Fitting a minibinder to a histidine kinase

A phenylalanine, flanked by two aspartates, sits in a loop of our target, a histidine kinase from Rhodospirillaceae. Its oily ring between charged neighbours is part of the surface that a small helical binder has to negotiate.

The target sequence is: MIKRRSFLILSTVILLFGSLGGARAEEFGTRDDAKAMVEKAATFLKAQGKEKALAEFSNPKGQFIDRDLYIIAYSLDGIRLSHPYNPKLVGKTVTDVTDFDGKQYGLEIIQTAKTKGTGWVDYKFTDPVTKKMADKSLYVQKVDDTILGCGIYKR

Our 73-residue binder starts as: SEMLESFAKMLEKILNGEITVEEGEEKFAEKFNLDKKEAKLQAMIYIGIAEEHGDEALQEALEEMLEEAKKYL

Predicted starting complex, target first:
């Protein structure tokens, strides 16, 4: 039964992927931690200027890396300005990005910051520690012409 | 295996912008007669690894999946 072999192989891959997400339960950032990180980044941005701040946010060994927390910056028109782990994302628009359920969370990030100044955006994303699809919350804050965000996973 | 190699190739095309996630998952699910929602879930998990931690992290994750799968073949 050729189809039964293919089904068993895919089922094994899915089960193995789930097992790969069994990372240790080390300290993870909380909502308060994410908010504090964004406020620290906002202070740094105002004090040191945009160019230096974006470089520091993109530094994977910089002061804005803490456990699973990091800072992402966006322009007001939805361009990603920094990423500490994936420089290929810098310069790309985020407003068309959707999660597994089809939520346009990239657009919501931009709209929340622009209309409310600060807020939380919830969406589904891969948790890089557990390697599973998870619920993520991003705290966003508008600072002058820049939007800062820091996310946590609901574990 | 052929399925795992085809999966990795699909992910490369999606990450390079050659096809959309929907295009890749649909063709992959049809080719291997798989549930489309499960195929989408797996594709988006590995794309998220690449987006969160880059191409080297994706390669390591795919190699780990392949190595684990060999224990059952």
């Amino acid at each position: 039964m050729i189809k039964r072999r293919s089904f068993l192989i895919l089922s094994t891959v899915i089960l193995l992927f789930g097992s790969l997400g069994g990372a240790r339960a080390e300290e993870f950032g909380t909502r308060d931690d994410a908010k504090a990180m964004v406020e620290k980044a906002a202070t740094f941005l105002k004090a040191q200027g945009k160019e230096k701040a974006l470089a520091e946010f993109s530094n994977p060994k910089g002061q804005f890396i803490d456990r699973d927390l990091y800072i992402i910056a966006y322009s007001l028109d939805g361009i990603r300005l920094s990423h500490p782990y994936n420089p290929k994302l810098v310069g790309k628009t985020v407003t068309d990005v959707t999660d597994f359920d089809g939520k346009q969370y990239g657009l919501e990030i931009i709209q929340t910051a622009k209309t409310k100044g600060t807020g939380w955006v919830d969406y589904k994303f891969t948790d890089p520690v557990t390697k599973k699809m998870a619920d993520k919350s991003l705290y966003v804050q508008k600072v002058d012409d820049t939007i800062l965000g820091c996310g946590i996973y609901k574990r | 295996s052929e399925m795992l190699e085809s999966f990795a190739k699909m992910l490369e095309k999606i990450l390079n912008g050659e096809i959309t996630v929907e295009e890749g998952e649909e063709k992959f699910a049809e080719k291997f007669n798989l549930d489309k929602k499960e195929a989408k879930l797996q594709a988006m998990i590995y794309i998220g690894i690449a987006e969160e931690h880059g191409d080297e992290a994706l390669q390591e994750a795919l190699e780990e999946m392949l190595e684990e799968a060999k224990k059952y073949l």

Every structure and binding outcome here comes from computer prediction, with nothing measured at the bench. We compare each variant with the parent sequence, the best design up to that point, and every swap is in the binder. At the outset, the model cannot place the binder on the target with confidence.

For L41Y/E51D, predicted binding is about steady. Both swaps lie in the binder's third helix, one adding an aromatic ring and the other shortening an acid. The placement remains uncertain, and we keep the starting sequence.

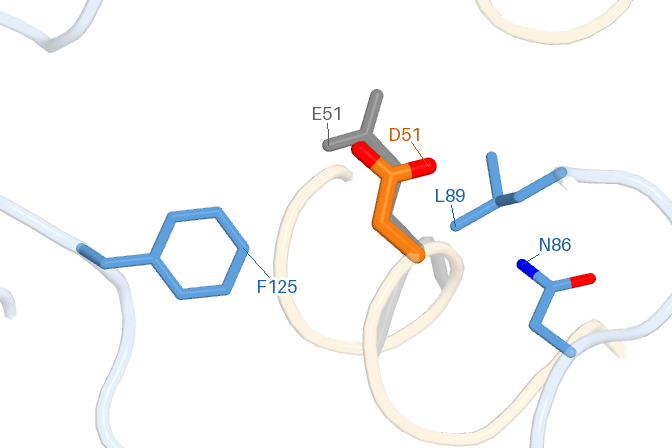
E51D near target Asn86, Leu89 and Phe125, with the old side chain gray, the new one orange and target residues blue. In every panel, a dashed line is a polar contact in that particular model; some don't hold up in repeat predictions, and the text doesn't count them.

With K40I/M44Q introduced, modelled affinity falls. The third helix loses a positive charge and trades an oily methionine for a polar amide, but without a reliable complex we cannot say which matters.

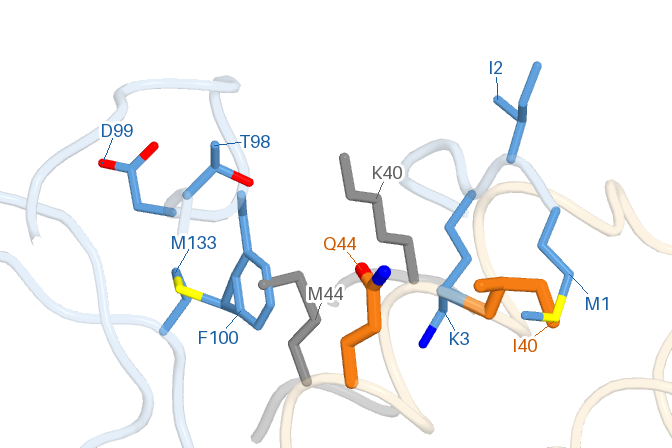
K40I and M44Q with target residues including Asp99, Phe100 and Met133.

Variant L41I/Q42Y is predicted to be a poorer binder. A branched side chain and an aromatic ring, side by side in that helix, leave the docking unresolved.

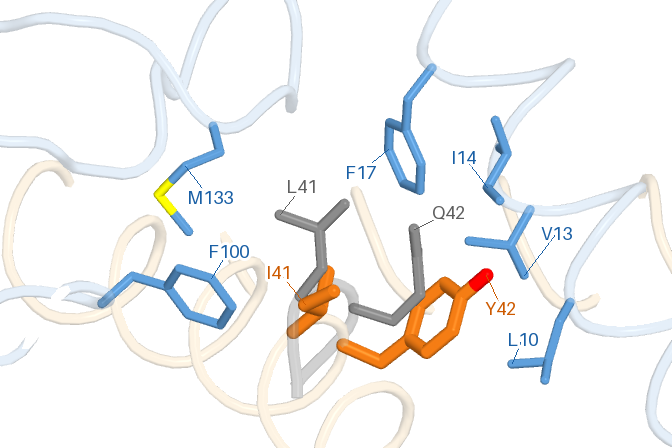
L41I and Q42Y with target residues including Phe17, Phe100 and Met133.

For Y46I/A50L/E52W, computed binding is lower. These swaps make the helix more hydrophobic, yet no dependable interface emerges.

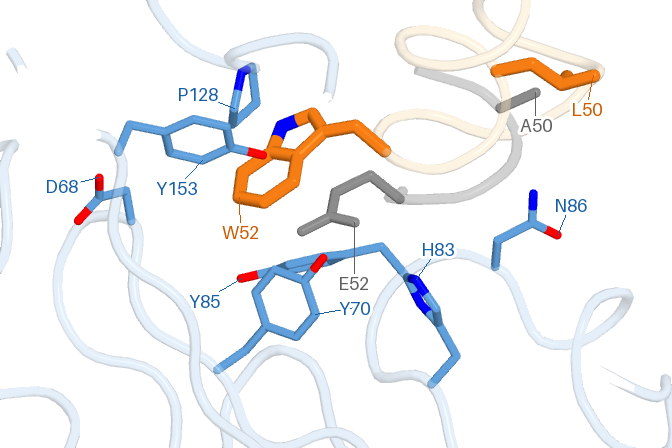
A50L and E52W with target residues including Tyr70, Tyr85 and Pro128.

With I45Y/A50V, predicted affinity drops. Both third-helix side chains grow, and again there are no trustworthy contacts to explain the loss.

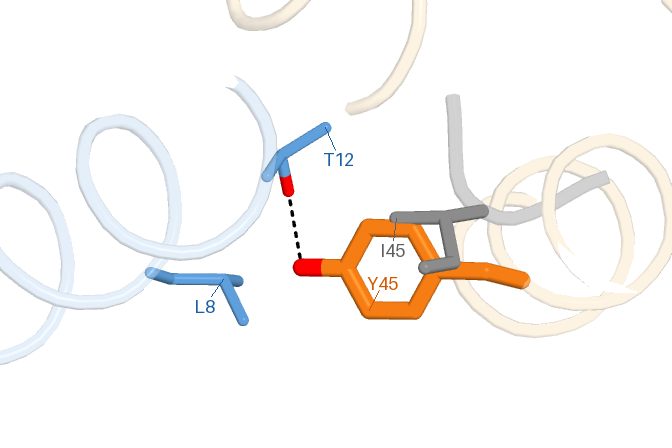
I45Y near target Leu8 and Thr12, with the old binder laid onto the new pose.

Variant Y46M/E52R comes out weaker in the model. Removing a ring and reversing a charge in the same helix does not settle the binder.

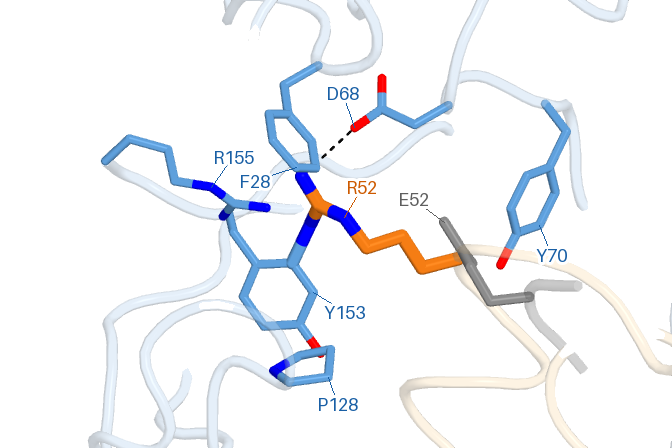
E52R near target Asp68, Tyr70 and Tyr153, with the old binder laid onto the new pose.

For M3K/E38R/E64R, expected binding is lower. Positive charge arrives on the first, third and fourth helices, and the orientation stays in doubt.

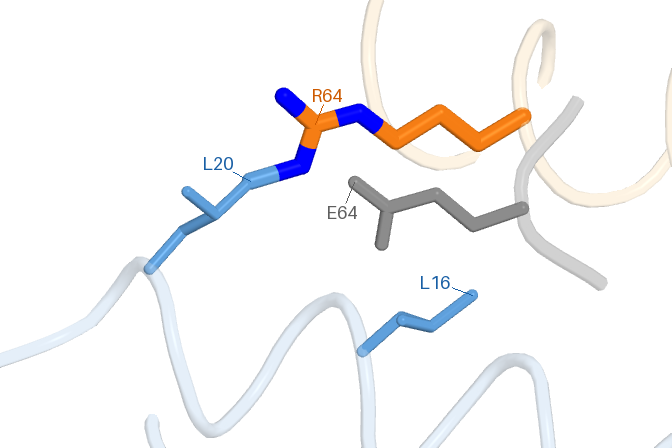
E64R near target Leu16 and Leu20, with the old binder laid onto the new pose.

With L41I/E68D introduced, computed affinity declines. These are conservative swaps in the third and fourth helices, with no firm docking to interpret. Our parent is still the starting sequence.

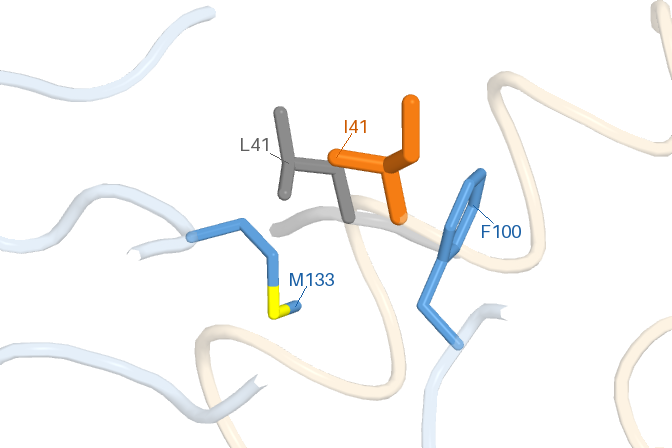
L41I beside target Phe100 and Met133.

Variant I45T/H53K is predicted to be an improved binder, and it becomes the parent sequence. Now we have a complex we can read. On the binder's third helix, Thr45 makes a hydrogen bond through its backbone to target Thr126 and rests against Lys132. Binder Lys53 lies against target Tyr85 and Pro128, plausibly because a lysine's long hydrocarbon stem suits these rings. The swaps arrive together, so neither gets sole credit.

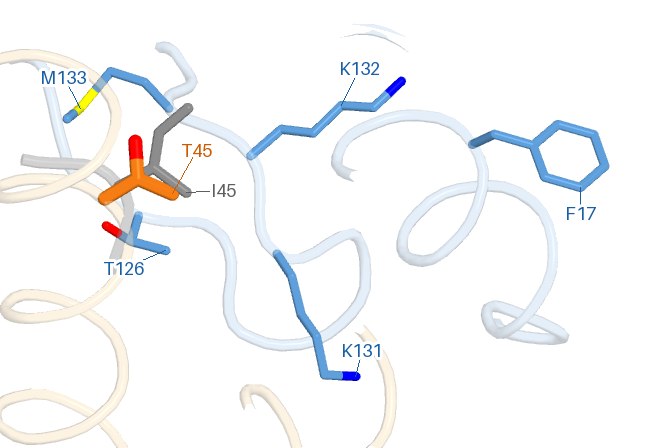
I45T with target residues including Thr126, Lys132 and Met133.

For Q42Y/A61D, predicted binding is far lower, and the confident placement vanishes. Binder Gln42 has no consistent contact in the parent, while Ala61, on the fourth helix, nestles against target Lys131. An aspartate might seem a natural partner for lysine, but it may be too polar for a spot against the lysine's stem. The new tyrosine could also be responsible.

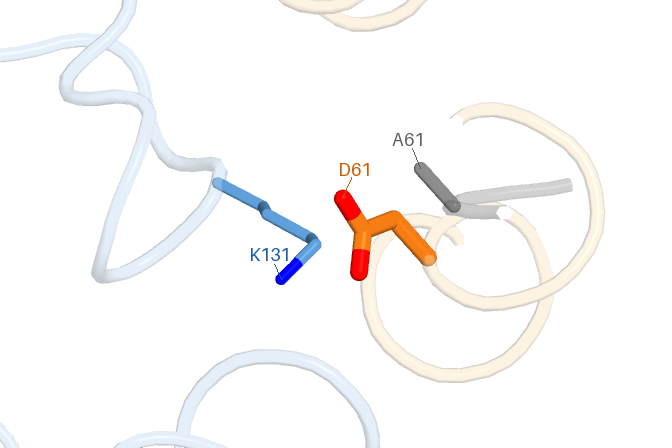
A61D beside target Lys131, with the variant laid onto the earlier design's pose.

With L15I/A50Y/E52Q introduced, modelled affinity rises, and we carry all three forward. Position 15, in the first helix, stays off the interface, and Tyr50 keeps the alanine's backbone hydrogen bond to target Asn86. At position 52, the glutamate's salt bridge to target Lys136 and its contacts with Tyr70 disappear. The glutamine retains packing against Phe125 and Pro128 and a hydrogen bond to Tyr153, and adds one to the backbone of Thr126. An amide can donate hydrogen bonds as well as accept them, which may suit this partly aromatic niche.

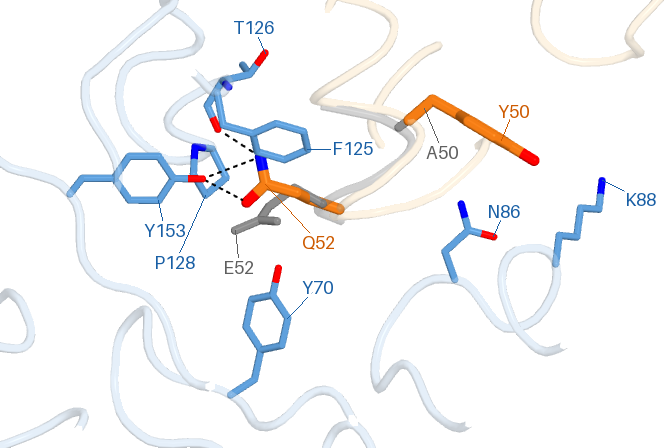
A50Y and E52Q with target residues including Asn86, Phe125, Thr126 and Tyr153.

Variant T45I/E51D is a stronger binder by prediction and takes over as parent. The restored isoleucine keeps its backbone bond to target Thr126 and adds a hydrophobic contact with Met133. Binder Asp51 keeps the backbone bond to His83 but gives up the glutamate's packing on Leu89. So threonine is dispensable at position 45, which hints that Lys53 mattered in the earlier gain. And E51D, part of a neutral pair before, now belongs to a favorable one.

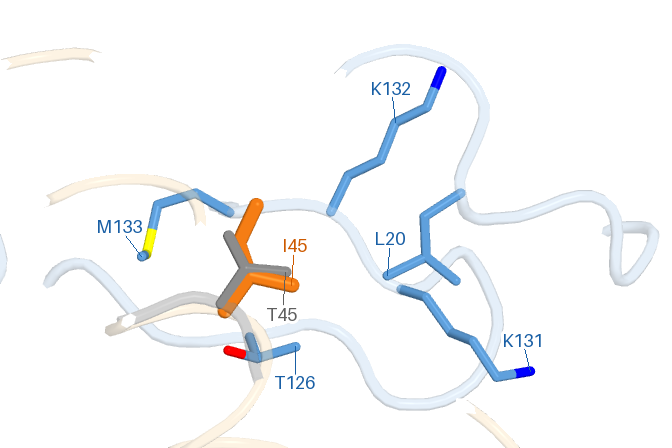
T45I near target Thr126 and Met133, with the old binder laid onto the new pose.

For M3E/N33Q, computed binding is lower. In the binder's first helix, Met3 leans on target Val13, whereas the glutamate meets Ser6. Gln33, in a loop, grazes Ile2 where the asparagine had no regular partner. The binder shifts, bringing its Leu34 onto target Phe7 but pulling Gln42 from Phe17 and Ile45 from Met133. Putting a charge in place of an oily contact may be what unsettles it.

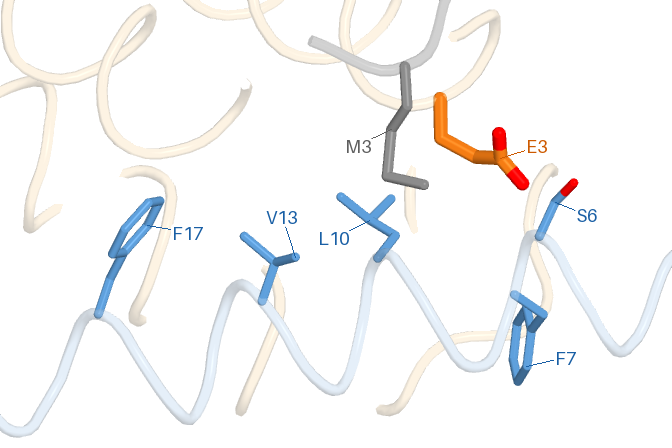
M3E with target residues including Ser6, Phe7 and Val13.

With E25S/A69M/L73Q introduced, predicted affinity climbs, giving us a new parent. These positions lie in the second helix, the fourth helix and the tail, and none of the new residues touches the target consistently. The old Ala69 only brushed target Leu16. Elsewhere, binder Lys40 loses a hydrogen bond to the backbone of Phe100, and Gln42 leaves Phe17. The contacts do not explain this gain.

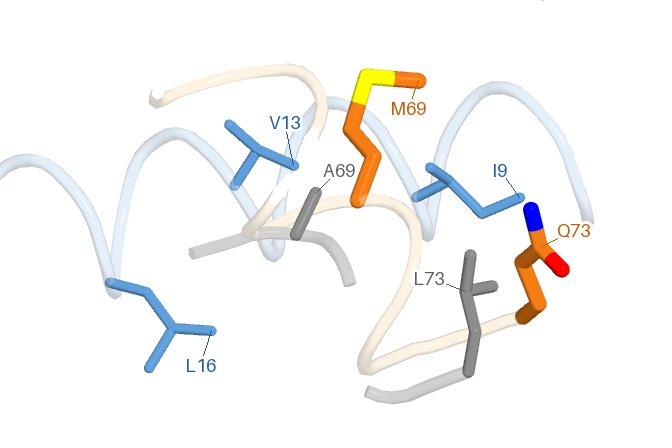
A69M and L73Q with target Ile9, Val13 and Leu16.

Variant E38M/D51G/G54S is predicted to be a severely compromised binder, with no reliable placement. In the parent, Glu38 has no stable partner, Asp51 bonds through its backbone to target His83, and the loop residue Gly54 skims Tyr85 and Asn86. Glycine at 51 may loosen the helix end, while serine at 54 may crowd the target or strain the turn. We cannot separate those effects.

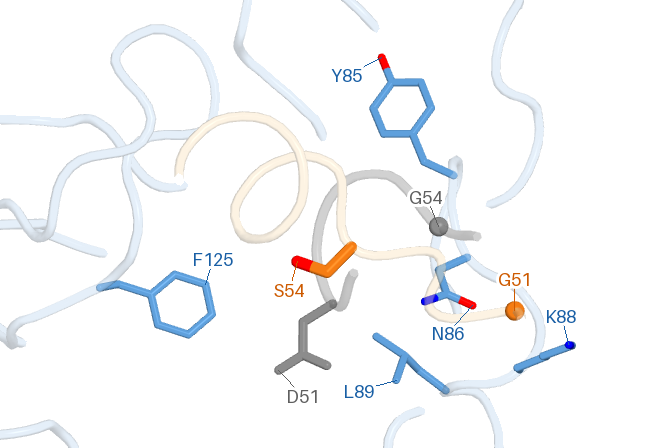
D51G and G54S near target Tyr85, Asn86 and Leu89, with the variant laid onto the earlier design's pose.

For D35M/G48T, modelled binding is far lower. Loop position 35 stays clear of the target either way. Binder Gly48, in the third helix, lightly touches target Phe125 and Thr126, whereas the threonine packs against Phe125 and hydrogen-bonds to both the backbone and side chain of Thr126. Meanwhile, binder Met44 loses its backbone bond to Thr126, and Lys53 leaves Pro128. The added bulk probably props the helix away from the target's strand, so new local contacts can cost more than they earn.

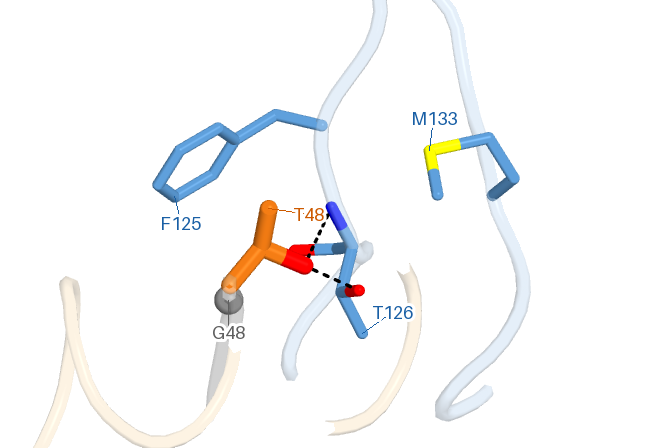
G48T with target Phe125, Thr126 and Met133.

The best design overall is therefore the E25S/A69M/L73Q variant, predicted to bind far better than the start and with a confidently modelled interface. With position 45 back to isoleucine, it carries L15I/E25S/A50Y/E51D/E52Q/H53K/A69M/L73Q.

Its sequence is: SEMLESFAKMLEKIINGEITVEEGSEKFAEKFNLDKKEAKLQAMIYIGIYDQKGDEALQEALEEMLEEMKKYQ

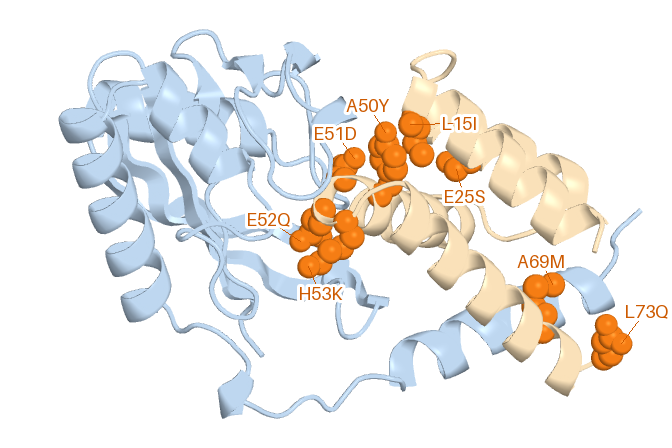
The whole final complex, with the target pale blue, the binder pale orange and side chains that differ from the start as orange spheres.

So what does this target want? The predictions favor a binder whose third helix lies close along the site. Our opening phenylalanine, target Phe100, is covered by the long or oily side chains of binder Lys37, Lys40, Leu41 and Met44, with Leu41 also reaching Met133. Backbone hydrogen bonds join binder positions 44 and 45 to Thr126, 50 to Asn86, and 51 to His83. The preferred design has isoleucine at 45, tyrosine at 50, aspartate at 51, an amide at 52 beside Phe125 and Tyr153, and lysine at 53 against Pro128. Binder Ile49 and Ala61 offer nonpolar surfaces to target Lys131, while the acids Asp55 and Glu64 form salt bridges with Lys88 and Lys131, respectively.

The predictions argue against added bulk at Gly48 or Gly54, glycine at 51, and charge at 3 or 61, though each was tested alongside other swaps. Above all, they favor preserving the close approach to Thr126 over adding contacts that disturb it.